Target, a DUF4031 domain-containing protein: MTVYIDPPTWPGHGRMWSHLVSDVSFEELHAFAASIGCPLRAFERDHYDVPEARYADAVRAGAREVGSKEIVRRITEAGLRRPKGRPAPPDVGRSALP

Starting antibody Fv: VH: EVQLVESGGGLVQPGGSLRLSCATSGYTAPISILHWMRQAPGKGLEWVAGIITDNGFTSYADSVKGRFTISVDKSKNTLYLQMNSLRAEDTAVYYCARVDFYVSSGKQILSAVWGQGTLVTVSS VL: DIQMTQSPSSLSASVGDRVTITCRASQDIDGNLNWYQQKPGKAPKLLIYYASSLQSGVPSRFSGSGSGTDYTLTISSLQPEDFATYYCQQQRSPELTFGAGTKVEIK

A model of the two together, with the target as the first chain:
């Protein structure tokens, strides 16, 4: 139980987005994202931005559905949290974790 | 070096059961997907089922849902396919395959290795 | 399920010919397409992954291209060992699907 996703409720670029994380390693996260067809360009510091069209694929591949606060808590406890150095604009087609 | 060896194929009557095994090498990727694929005589390739080795999550082709069960025993490095309620259309060579996903030098890499197959014949 | 339509189903070609095989997905697969080669009595062998990335050990005469729904495998100069059946396969979703195959035969 190592990959988590929050609901696709984050707006951007005319669509809704989820955050996909691992509480084990970035290597696991990259492998899981690749297994559901997510491109590497969707990776942002400590998570993948997943469009709502791929949300069901992530859940069917075993990502655990959790809230956004739990996402941050789990990657912080795992030592994988990479907070942005400066706030990213929320309207650039992907969502930053708080 | 990854090697996959299938066993357990044979002749079985319709409605019967059979369990296939696939001996796998140890796991080196953070996440691998183990698959069963099949190929009916003279026909193309068909995906049957997959299992993510890390979390045990499974998926099935509609044609086998409720009849086939994929599983892995990590302690024995062995993939299984339990086939129940077999039908004539399940006649095929069954392959196991391992697909590794990772990133190296800023690129997404996929590695896929297939076994040599085991024949299952369902005939009255 | 994402349907893969592969064409042609067979072709005849001579050594040295340029061969092109096409594959169309029923929906956008965002480059999540692999190409396999299979010889009679043998397991399939991965040639190309992610539409255009050449697997280690595969000769450079093989190339892949395409995006969205339309993908192409090209063999620039056919060699005697290239007579085989070729399959495309999508991995956009966990439910994998293959094209019906293209048999490449000696003319």
């Amino acid at each position: 139980m190592t990959v988590y996703i929050d609901p696709p409720t984050w707006p951007g670029h005319g669509r809704m987005w989820s955050h996909l994380v691992s509480d084990v390693s970035f290597e696991e996260l990259h492998a899981f994202a690749a297994s559901i067809g997510c491109p590497l360009r969707a990776f942002e510091r400590d998570h993948y931005d997943v469009p709502e069209a791929r949300y069901a694929d992530a859940v069917r591949a075993g990502a655990r559905e959790v809230g956004s606060k739990e996402i941050v808590r789990r990657i912080t406890e795992a030592g994988l949290r990479r907070p942005k150095g400066r706030p990213a604009p929320p309207d650039v087609g992907r969502s930053a974790l708080p | 070096e990854v090697q996959l060896v299938e066993s357990g194929g044979g002749l079985v009557q319709p409605g019967g059961s059979l369990r296939l095994s696939c001996a796998t090498s140890g796991y080196t990727a953070p996440i691998s997907i183990l698959h069963w694929m099949r190929q009916a005589p003279g026909k193309g390739l068909e995906w049957v089922a997959g299992i993510i080795t890390d979390n045990g999550f499974t998926s099935y082709a509609d044609s086998v849902k409720g009849r086939f069960t994929i599983s892995v025993d990590k302690s024995k490095n062995t993939l299984y396919l339990q086939m129940n309620s077999l039908r004539a259309e399940d006649t095929a060579v069954y392959y196991c395959a391992r697909v590794d996903f990772y990133v190296s030098s800023g690129k997404q890499i996929l590695s896929a290795v297939w076994g040599q197959g085991t024949l299952v014949t369902v005939s009255s | 399920d994402i349907q893969m339509t592969q064409s042609p189903s067979s072709l005849s070609a001579s050594v040295g010919d340029r061969v092109t095989i096409t594959c169309r997905a029923s929906q956008d697969i965002d480059g999540n397409l692999n190409w396999y080669q299979q010889k009679p009595g043998k397991a399939p062998k991965l040639l190309i992954y992610y539409a255009s990335s050449l697997q280690s050990g595969v000769p450079s005469r093989f190339s892949g291209s395409g995006s969205g729904t339309d993908y192409t495998l090209t063999i620039s100069s056919l060699q005697p060992e290239d007579f085989a059946t070729y399959y495309c396969q999508q991995q956009r979703s966990p439910e994998l699907t293959f094209g019906a195959g293209t048999k490449v035969e000696i003319k």

The site is mostly helical. One stretch runs from Glu27 through His30, Ala31, Phe32, Ala34 and Ser35 into a loop, Gly37 to Pro39, followed by Leu40 and Arg41. Another presents Arg54, Asp57, Arg60 and Ala61. Met1 and the strand residue Tyr48 also lie at the site. In the starting design, VH covers mainly the nonpolar surface, while VL meets most of the charged side chains.

Numbering is sequential along each chain. Antibody residues are marked VH or VL, and unmarked residues belong to the target. Nothing here is measured: the structures are models, and every verdict on binding is a prediction drawn from them.

## Variant 1: VH F101M + VL N32Q

VH Phe101, in CDR-H3, rests on Ala31, Ala34 and Ser35. VL Asn32, in CDR-L1, lies against Gly37 and hydrogen-bonds to its backbone. Changing both is computed to be strongly unfavorable, and the starting design remains the running best.

No reliable pose emerges. Methionine may cover the small helical side chains less well than a flat ring does, and glutamine may overreach the backbone bond, but the pair cannot tell us which matters.

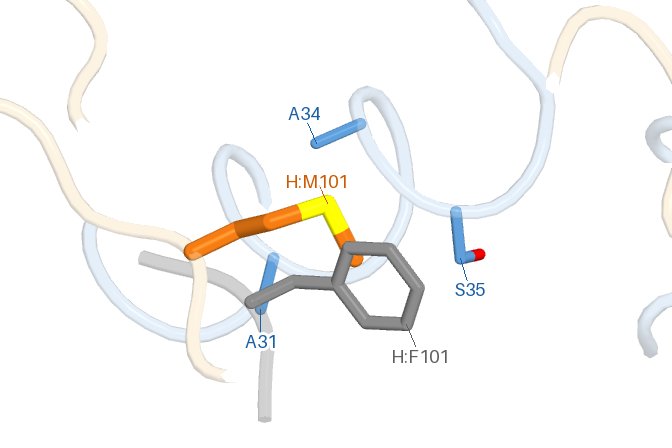
VH F101M beside Ala31, Ala34 and Ser35, with the old side chain in gray, the new one in orange and target residues in blue. The close-ups each come from a single predicted structure, whose polar contacts are dashed; the text follows the consensus of the predictions, so the two can differ.

## Variant 2: VL R92S

VL Arg92, in CDR-L3, forms a salt bridge with Asp57 while pressing against the equally positive Arg54. Serine here is computed to be favorable, and this variant becomes the running best.

VL Ser92 hydrogen-bonds to Arg54 through both its backbone and its side chain. The bridge to Asp57 goes, as does one between VL Asp30 and Arg54. Turning a repulsive neighbor into a small hydrogen-bonding partner apparently outweighs both losses.

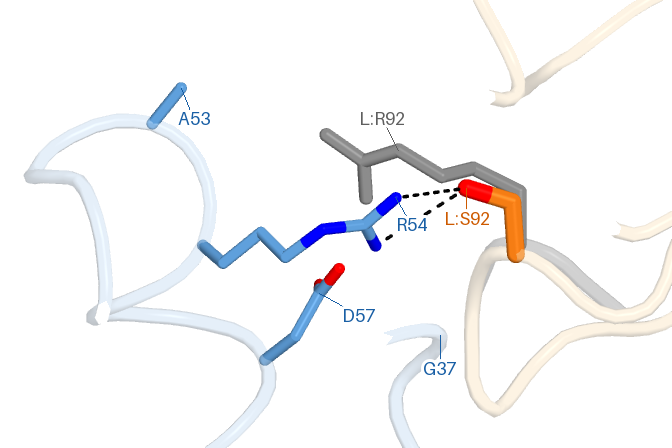
VL R92S with Gly37, Ala53, Arg54 and Asp57.

## Variant 3: VH Q108Y

VH Gln108, in CDR-H3, lies over Pro39 and Leu40 and hydrogen-bonds to the backbone of Cys38. With tyrosine the computed effect is neutral, so the change is not kept.

The tyrosine preserves those contacts, reaches Ala34, and adds hydrogen bonds to Tyr48 and the Leu40 backbone. Meanwhile VH Val103 loses its contact with Leu40. That may offset some of the gain, though the contacts do not fully explain why a richer interface does no better.

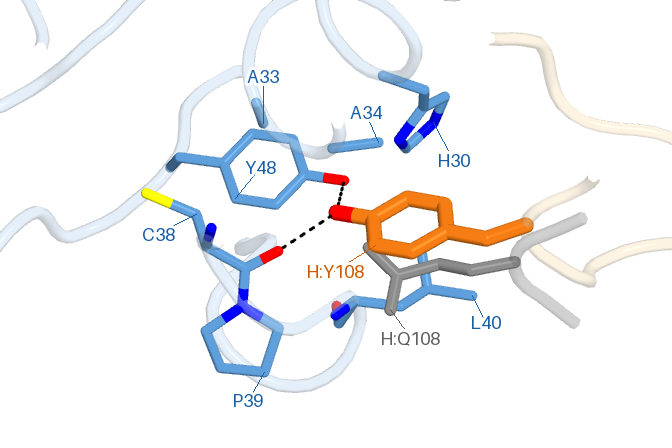
VH Q108Y among His30, Ala34, Cys38, Pro39, Leu40 and Tyr48.

## Variant 4: VH D54H

VH Asp54, in CDR-H2, sits close to Glu28, another negative charge. Histidine is computed to make essentially no difference, and the running best stands.

The charge conflict disappears, but the ring only grazes Met1. Perhaps the repulsion is mild here, leaving little to gain from removing it.

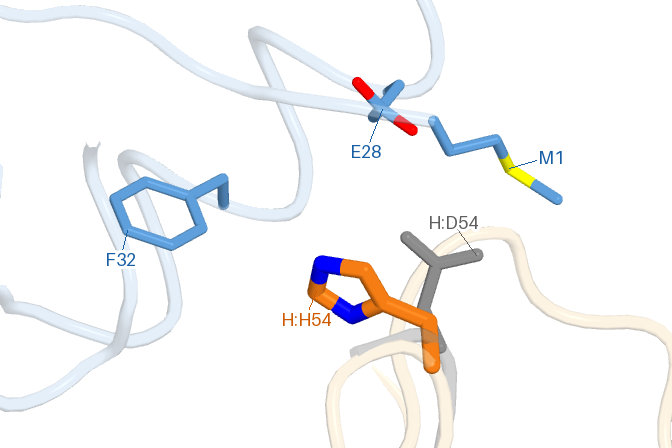
VH D54H near Met1, Glu28 and Phe32.

## Variant 5: VL D30Y

VL Asp30, in CDR-L1, makes a salt bridge with Arg41. Replacing it with tyrosine is computed to be highly unfavorable, and the aspartate stays.

The ring settles against Arg54, and VL Pro94 picks up a contact with Arg60, but the salt bridge is gone. Between two arginines, a negative charge seems to be worth much more than aromatic packing.

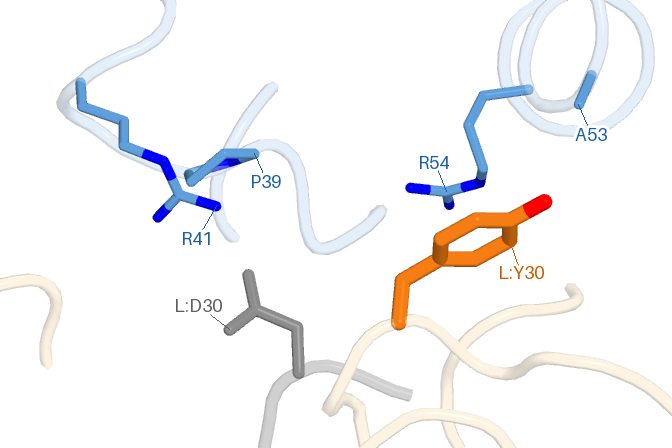
VL D30Y with Pro39, Arg41, Ala53 and Arg54.

## Variant 6: VL S93N

VL Ser93, in CDR-L3, makes only glancing contact with Asp57. The switch to asparagine comes out neutral in the computation and is dropped.

The amide brushes Ser35 and Asp57 without engaging either. One small uncharged polar group probably serves about as well as another at this distance.

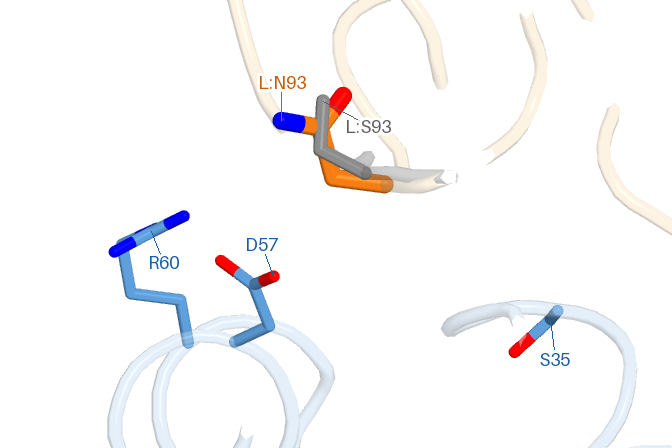
VL S93N near Ser35, Asp57 and Arg60.

## Variant 7: VH V103L + VL N32T

VH Val103, in CDR-H3, packs against His30 and Leu40, and VL Asn32 still holds the Gly37 backbone. Although both changes look modest, together they are computed to be very unfavorable, and neither is retained.

The model cannot place this variant with confidence. Threonine may be too short to make the asparagine's hydrogen bond. Both variants that replace VL Asn32 lose the pose, which casts suspicion on that position, although each carries a second change.

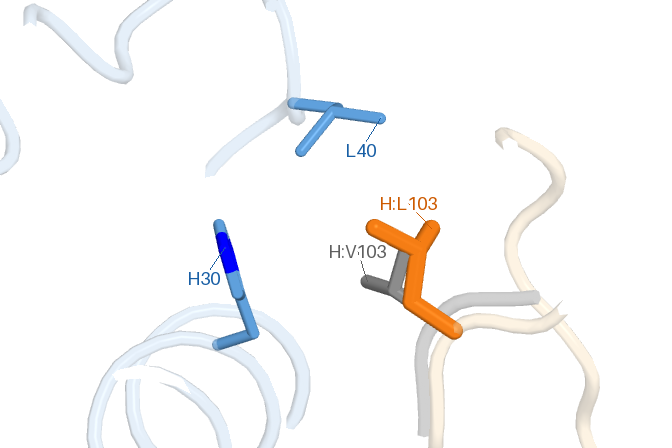
VH V103L, overlaid on the running best's pose, with His30 and Leu40.

## Variant 8: VH F57P + VL P94W

VH Phe57, in CDR-H2, covers Arg60, Ala61 and Gly62, while VL Pro94, in CDR-L3, touches Asp57. This combination is computed to be unfavorable by a wide margin and is discarded.

There is no dependable pose to inspect. Adding a proline to one loop and exchanging another loop's proline for a bulky tryptophan could reshape either one.

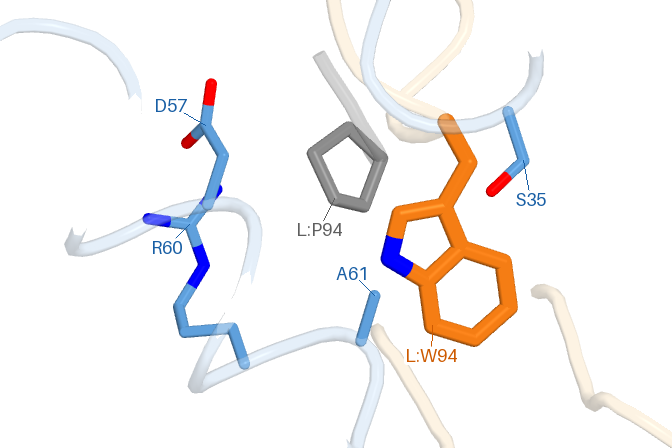
VL P94W, overlaid on the running best's pose, with Ser35, Asp57, Arg60 and Ala61.

## Variant 9: VH V103F + VH Q108Y

VH Val103 contacts His30 and Leu40, and VH Gln108 lies along Cys38, Pro39 and Leu40. Making both aromatic is computed to be favorable, and the two changes join VL R92S in the running best.

VH Phe103 holds on to His30 and Leu40. VH Tyr108 spreads across His30, Ala34, Pro39 and Leu40, with hydrogen bonds to Tyr48 and the Cys38 backbone. Elsewhere, VL Asp30 touches Pro39 and regains its bridge to Arg54, VH Pro30 moves from Glu27 to Ala31, and VH Asp54 no longer crowds Glu28.

Since the tyrosine alone is neutral on the same background, the phenylalanine appears to make the difference, possibly by keeping the Leu40 contact that valine loses beside tyrosine. Whether it would help on its own is untested.

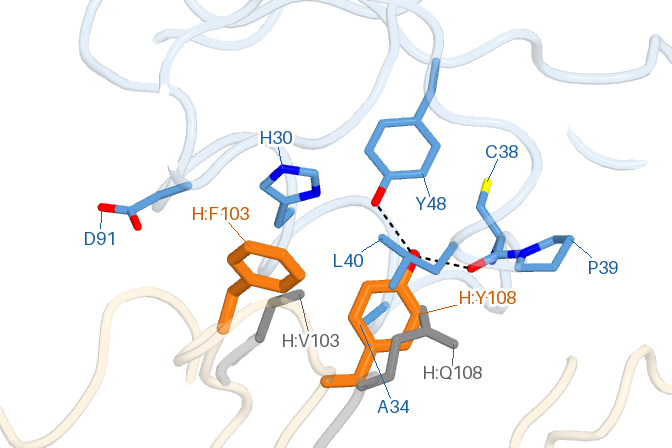
VH V103F + VH Q108Y around His30, Ala34, Cys38, Pro39, Leu40 and Tyr48.

## Variant 10: VL S93R

VL Ser93 still only skims Asp57. Arginine at this position is computed to be favorable and is carried forward.

It packs against Asp57 and forms a salt bridge with it, at the cost of approaching Arg60. Length and positive charge likely supply what asparagine could not. Asp57 thus recovers the kind of partner it lost with VL R92S, now from one position along and without crowding Arg54.

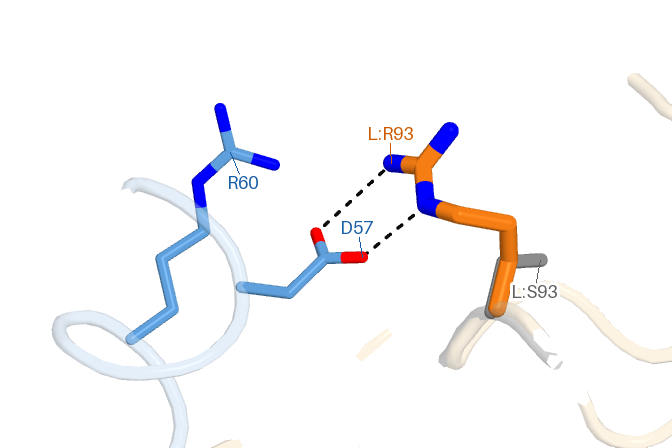
VL S93R with Asp57 and Arg60.

## Variant 11: VH F57Y + VH S105P

VH Phe57 now leans on Arg60, whereas VH Ser105, in CDR-H3, has no consistent contact with the target. The pair is computed to be markedly unfavorable, leaving the running best as it is.

The tyrosine touches Arg60 and Ala61, and the proline finds no steady partner. However, the pose shifts and VH Tyr108 comes off His30. Proline might distort the loop that carries the aromatic contacts, but the added hydroxyl on VH Tyr57 cannot be ruled out.

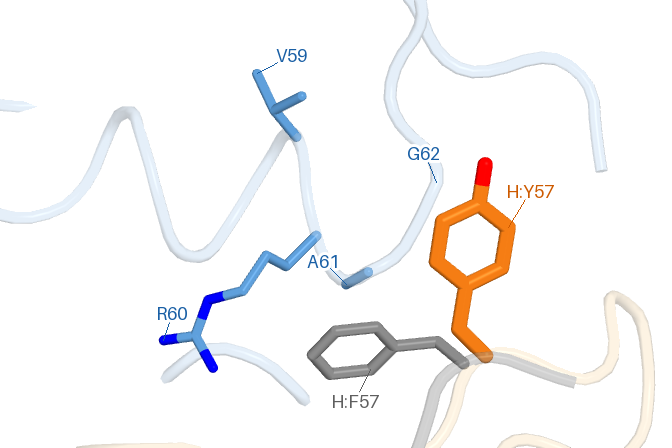
VH F57Y beside Val59, Arg60, Ala61 and Gly62.

## Variant 12: VH I52Y + VH S105F

VH Ile52, in CDR-H2, sits on Ala61, and VH Ser105 remains without a regular partner. Large rings at both positions are computed to be strongly unfavorable and are not adopted.

No convincing pose is found. Tyrosine may be too big for the space against Ala61, or CDR-H3 may depend on its serine for shape. The two effects cannot be separated.

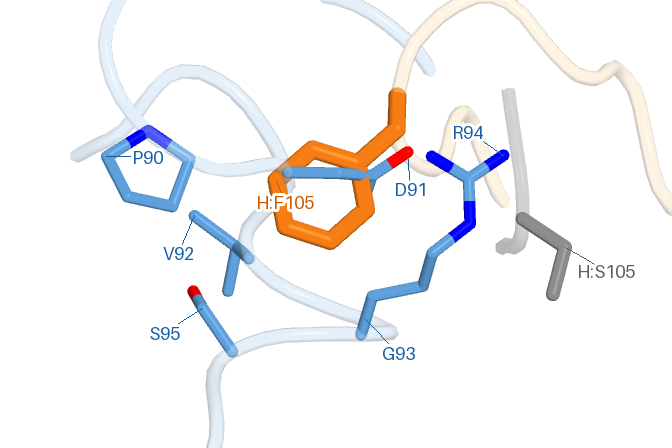
VH S105F, overlaid on the running best's pose, with target residues Pro90 to Ser95.

## Variant 13: VL D30Y

In the current running best, VL Asp30 touches Pro39 and bridges both Arg41 and Arg54. Tyrosine is again computed to be very unfavorable, so the aspartate is retained.

The ring makes only faint contacts with Arg15, Gly37, Pro39, Arg41 and Arg54. A large penalty from the same single change on two backgrounds is good reason to infer that the charge pairing matters.

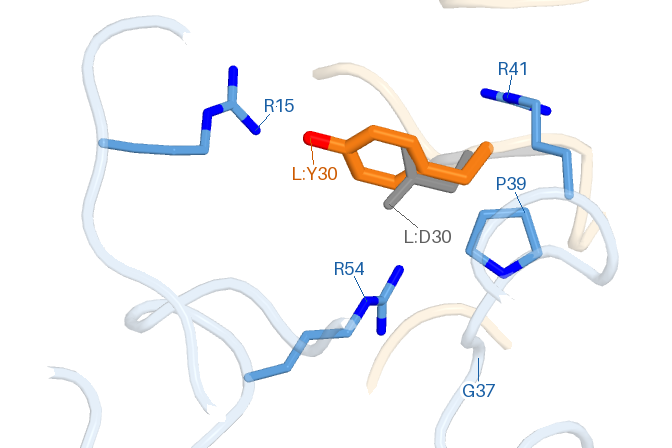
VL D30Y among Arg15, Gly37, Pro39, Arg41 and Arg54.

## Variant 14: VH D54H + VL P94I

VH Asp54 by now just brushes Met1, and VL Pro94 rests against Asp57. Together these changes are computed to be favorable, and both enter the running best.

VH His54 packs on Met1 and hydrogen-bonds to the backbone of Ala61. VL Ile94 only grazes Arg60, and VL Arg93 loses its packing on Asp57 while keeping the salt bridge. The histidine has the more visible new contacts, yet it was neutral alone on an earlier background. The gain could reflect its altered surroundings, an effect of isoleucine on CDR-L3, or both.

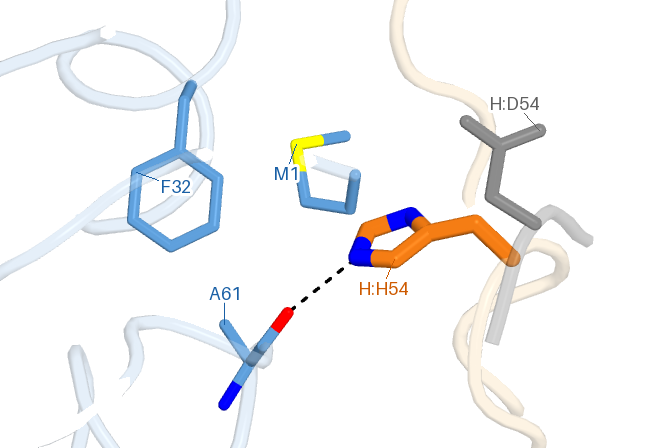
VH D54H with Met1, Phe32 and Ala61.

## Variant 15: VH I33V + VH F57I

VH Ile33, in CDR-H1, lightly touches Ser35, and VH Phe57 packs on Arg60. Trimming both is computed to be unfavorable, and the running best is unchanged.

The valine has no lasting target contact. The isoleucine still meets Arg60, but nearby VH Asn55 loses its hydrogen bond to that residue's backbone. The smaller side chains may support CDR-H2 less well, though neither is tested alone.

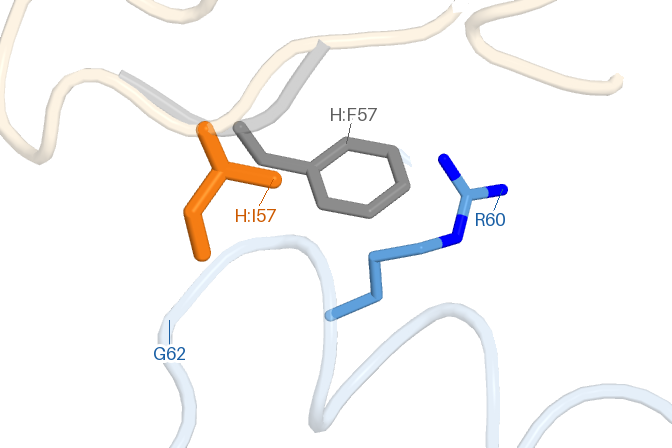
VH F57I beside Arg60 and Gly62.

## The best design and what the target favors

The best design overall is variant 14, which carries VH D54H + V103F + Q108Y and VL R92S + S93R + P94I. Its interface is modeled with confidence, and its predicted binding is far better than that of the starting design.

Its sequence: VH: EVQLVESGGGLVQPGGSLRLSCATSGYTAPISILHWMRQAPGKGLEWVAGIITHNGFTSYADSVKGRFTISVDKSKNTLYLQMNSLRAEDTAVYYCARVDFYFSSGKYILSAVWGQGTLVTVSS VL: DIQMTQSPSSLSASVGDRVTITCRASQDIDGNLNWYQQKPGKAPKLLIYYASSLQSGVPSRFSGSGSGTDYTLTISSLQPEDFATYYCQQQSRIELTFGAGTKVEIK

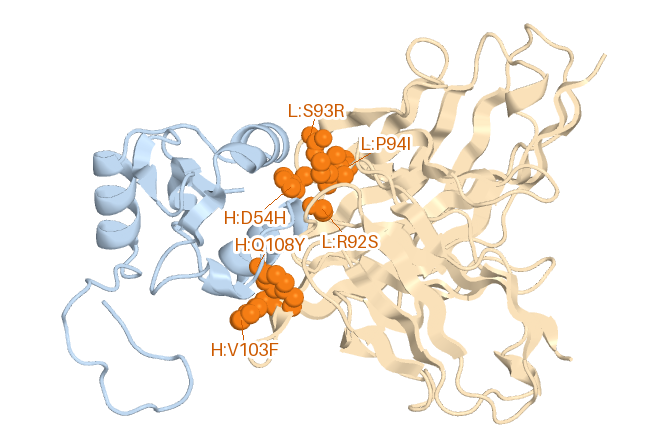
The final complex, with the target in pale blue, the antibody in pale orange and side chains that differ from the start as orange spheres.

On the VH side, the predictions favor aromatic cover for the patch formed by His30, Ala34, Pro39 and Leu40. VH Phe103 and VH Tyr108 provide it together, with the tyrosine also bonding to Tyr48 and the Cys38 backbone. VH Phe101 and VH Ile31 extend the nonpolar contact along the helix. Around Met1, Arg60 and Ala61, the favored design combines packing from VH Ile52 and VH Phe57 with bonds to the target backbone from VH His54 and VH Asn55.

On the VL side, they favor precisely placed charges: an acid at VL 30 for Arg41 and Arg54, a small hydrogen-bonding residue at VL 92 for Arg54, and an arginine at VL 93 for Asp57. VL Glu95 pairs with Arg60, although it is never varied.

The clearest things to avoid are an aromatic in place of the acid at VL 30 and a positive charge against Arg54. The predictions also argue for keeping VL Asn32 on the Gly37 backbone, keeping VH Phe57, and leaving proline or bulk out of VH 105, though that evidence comes only from paired changes.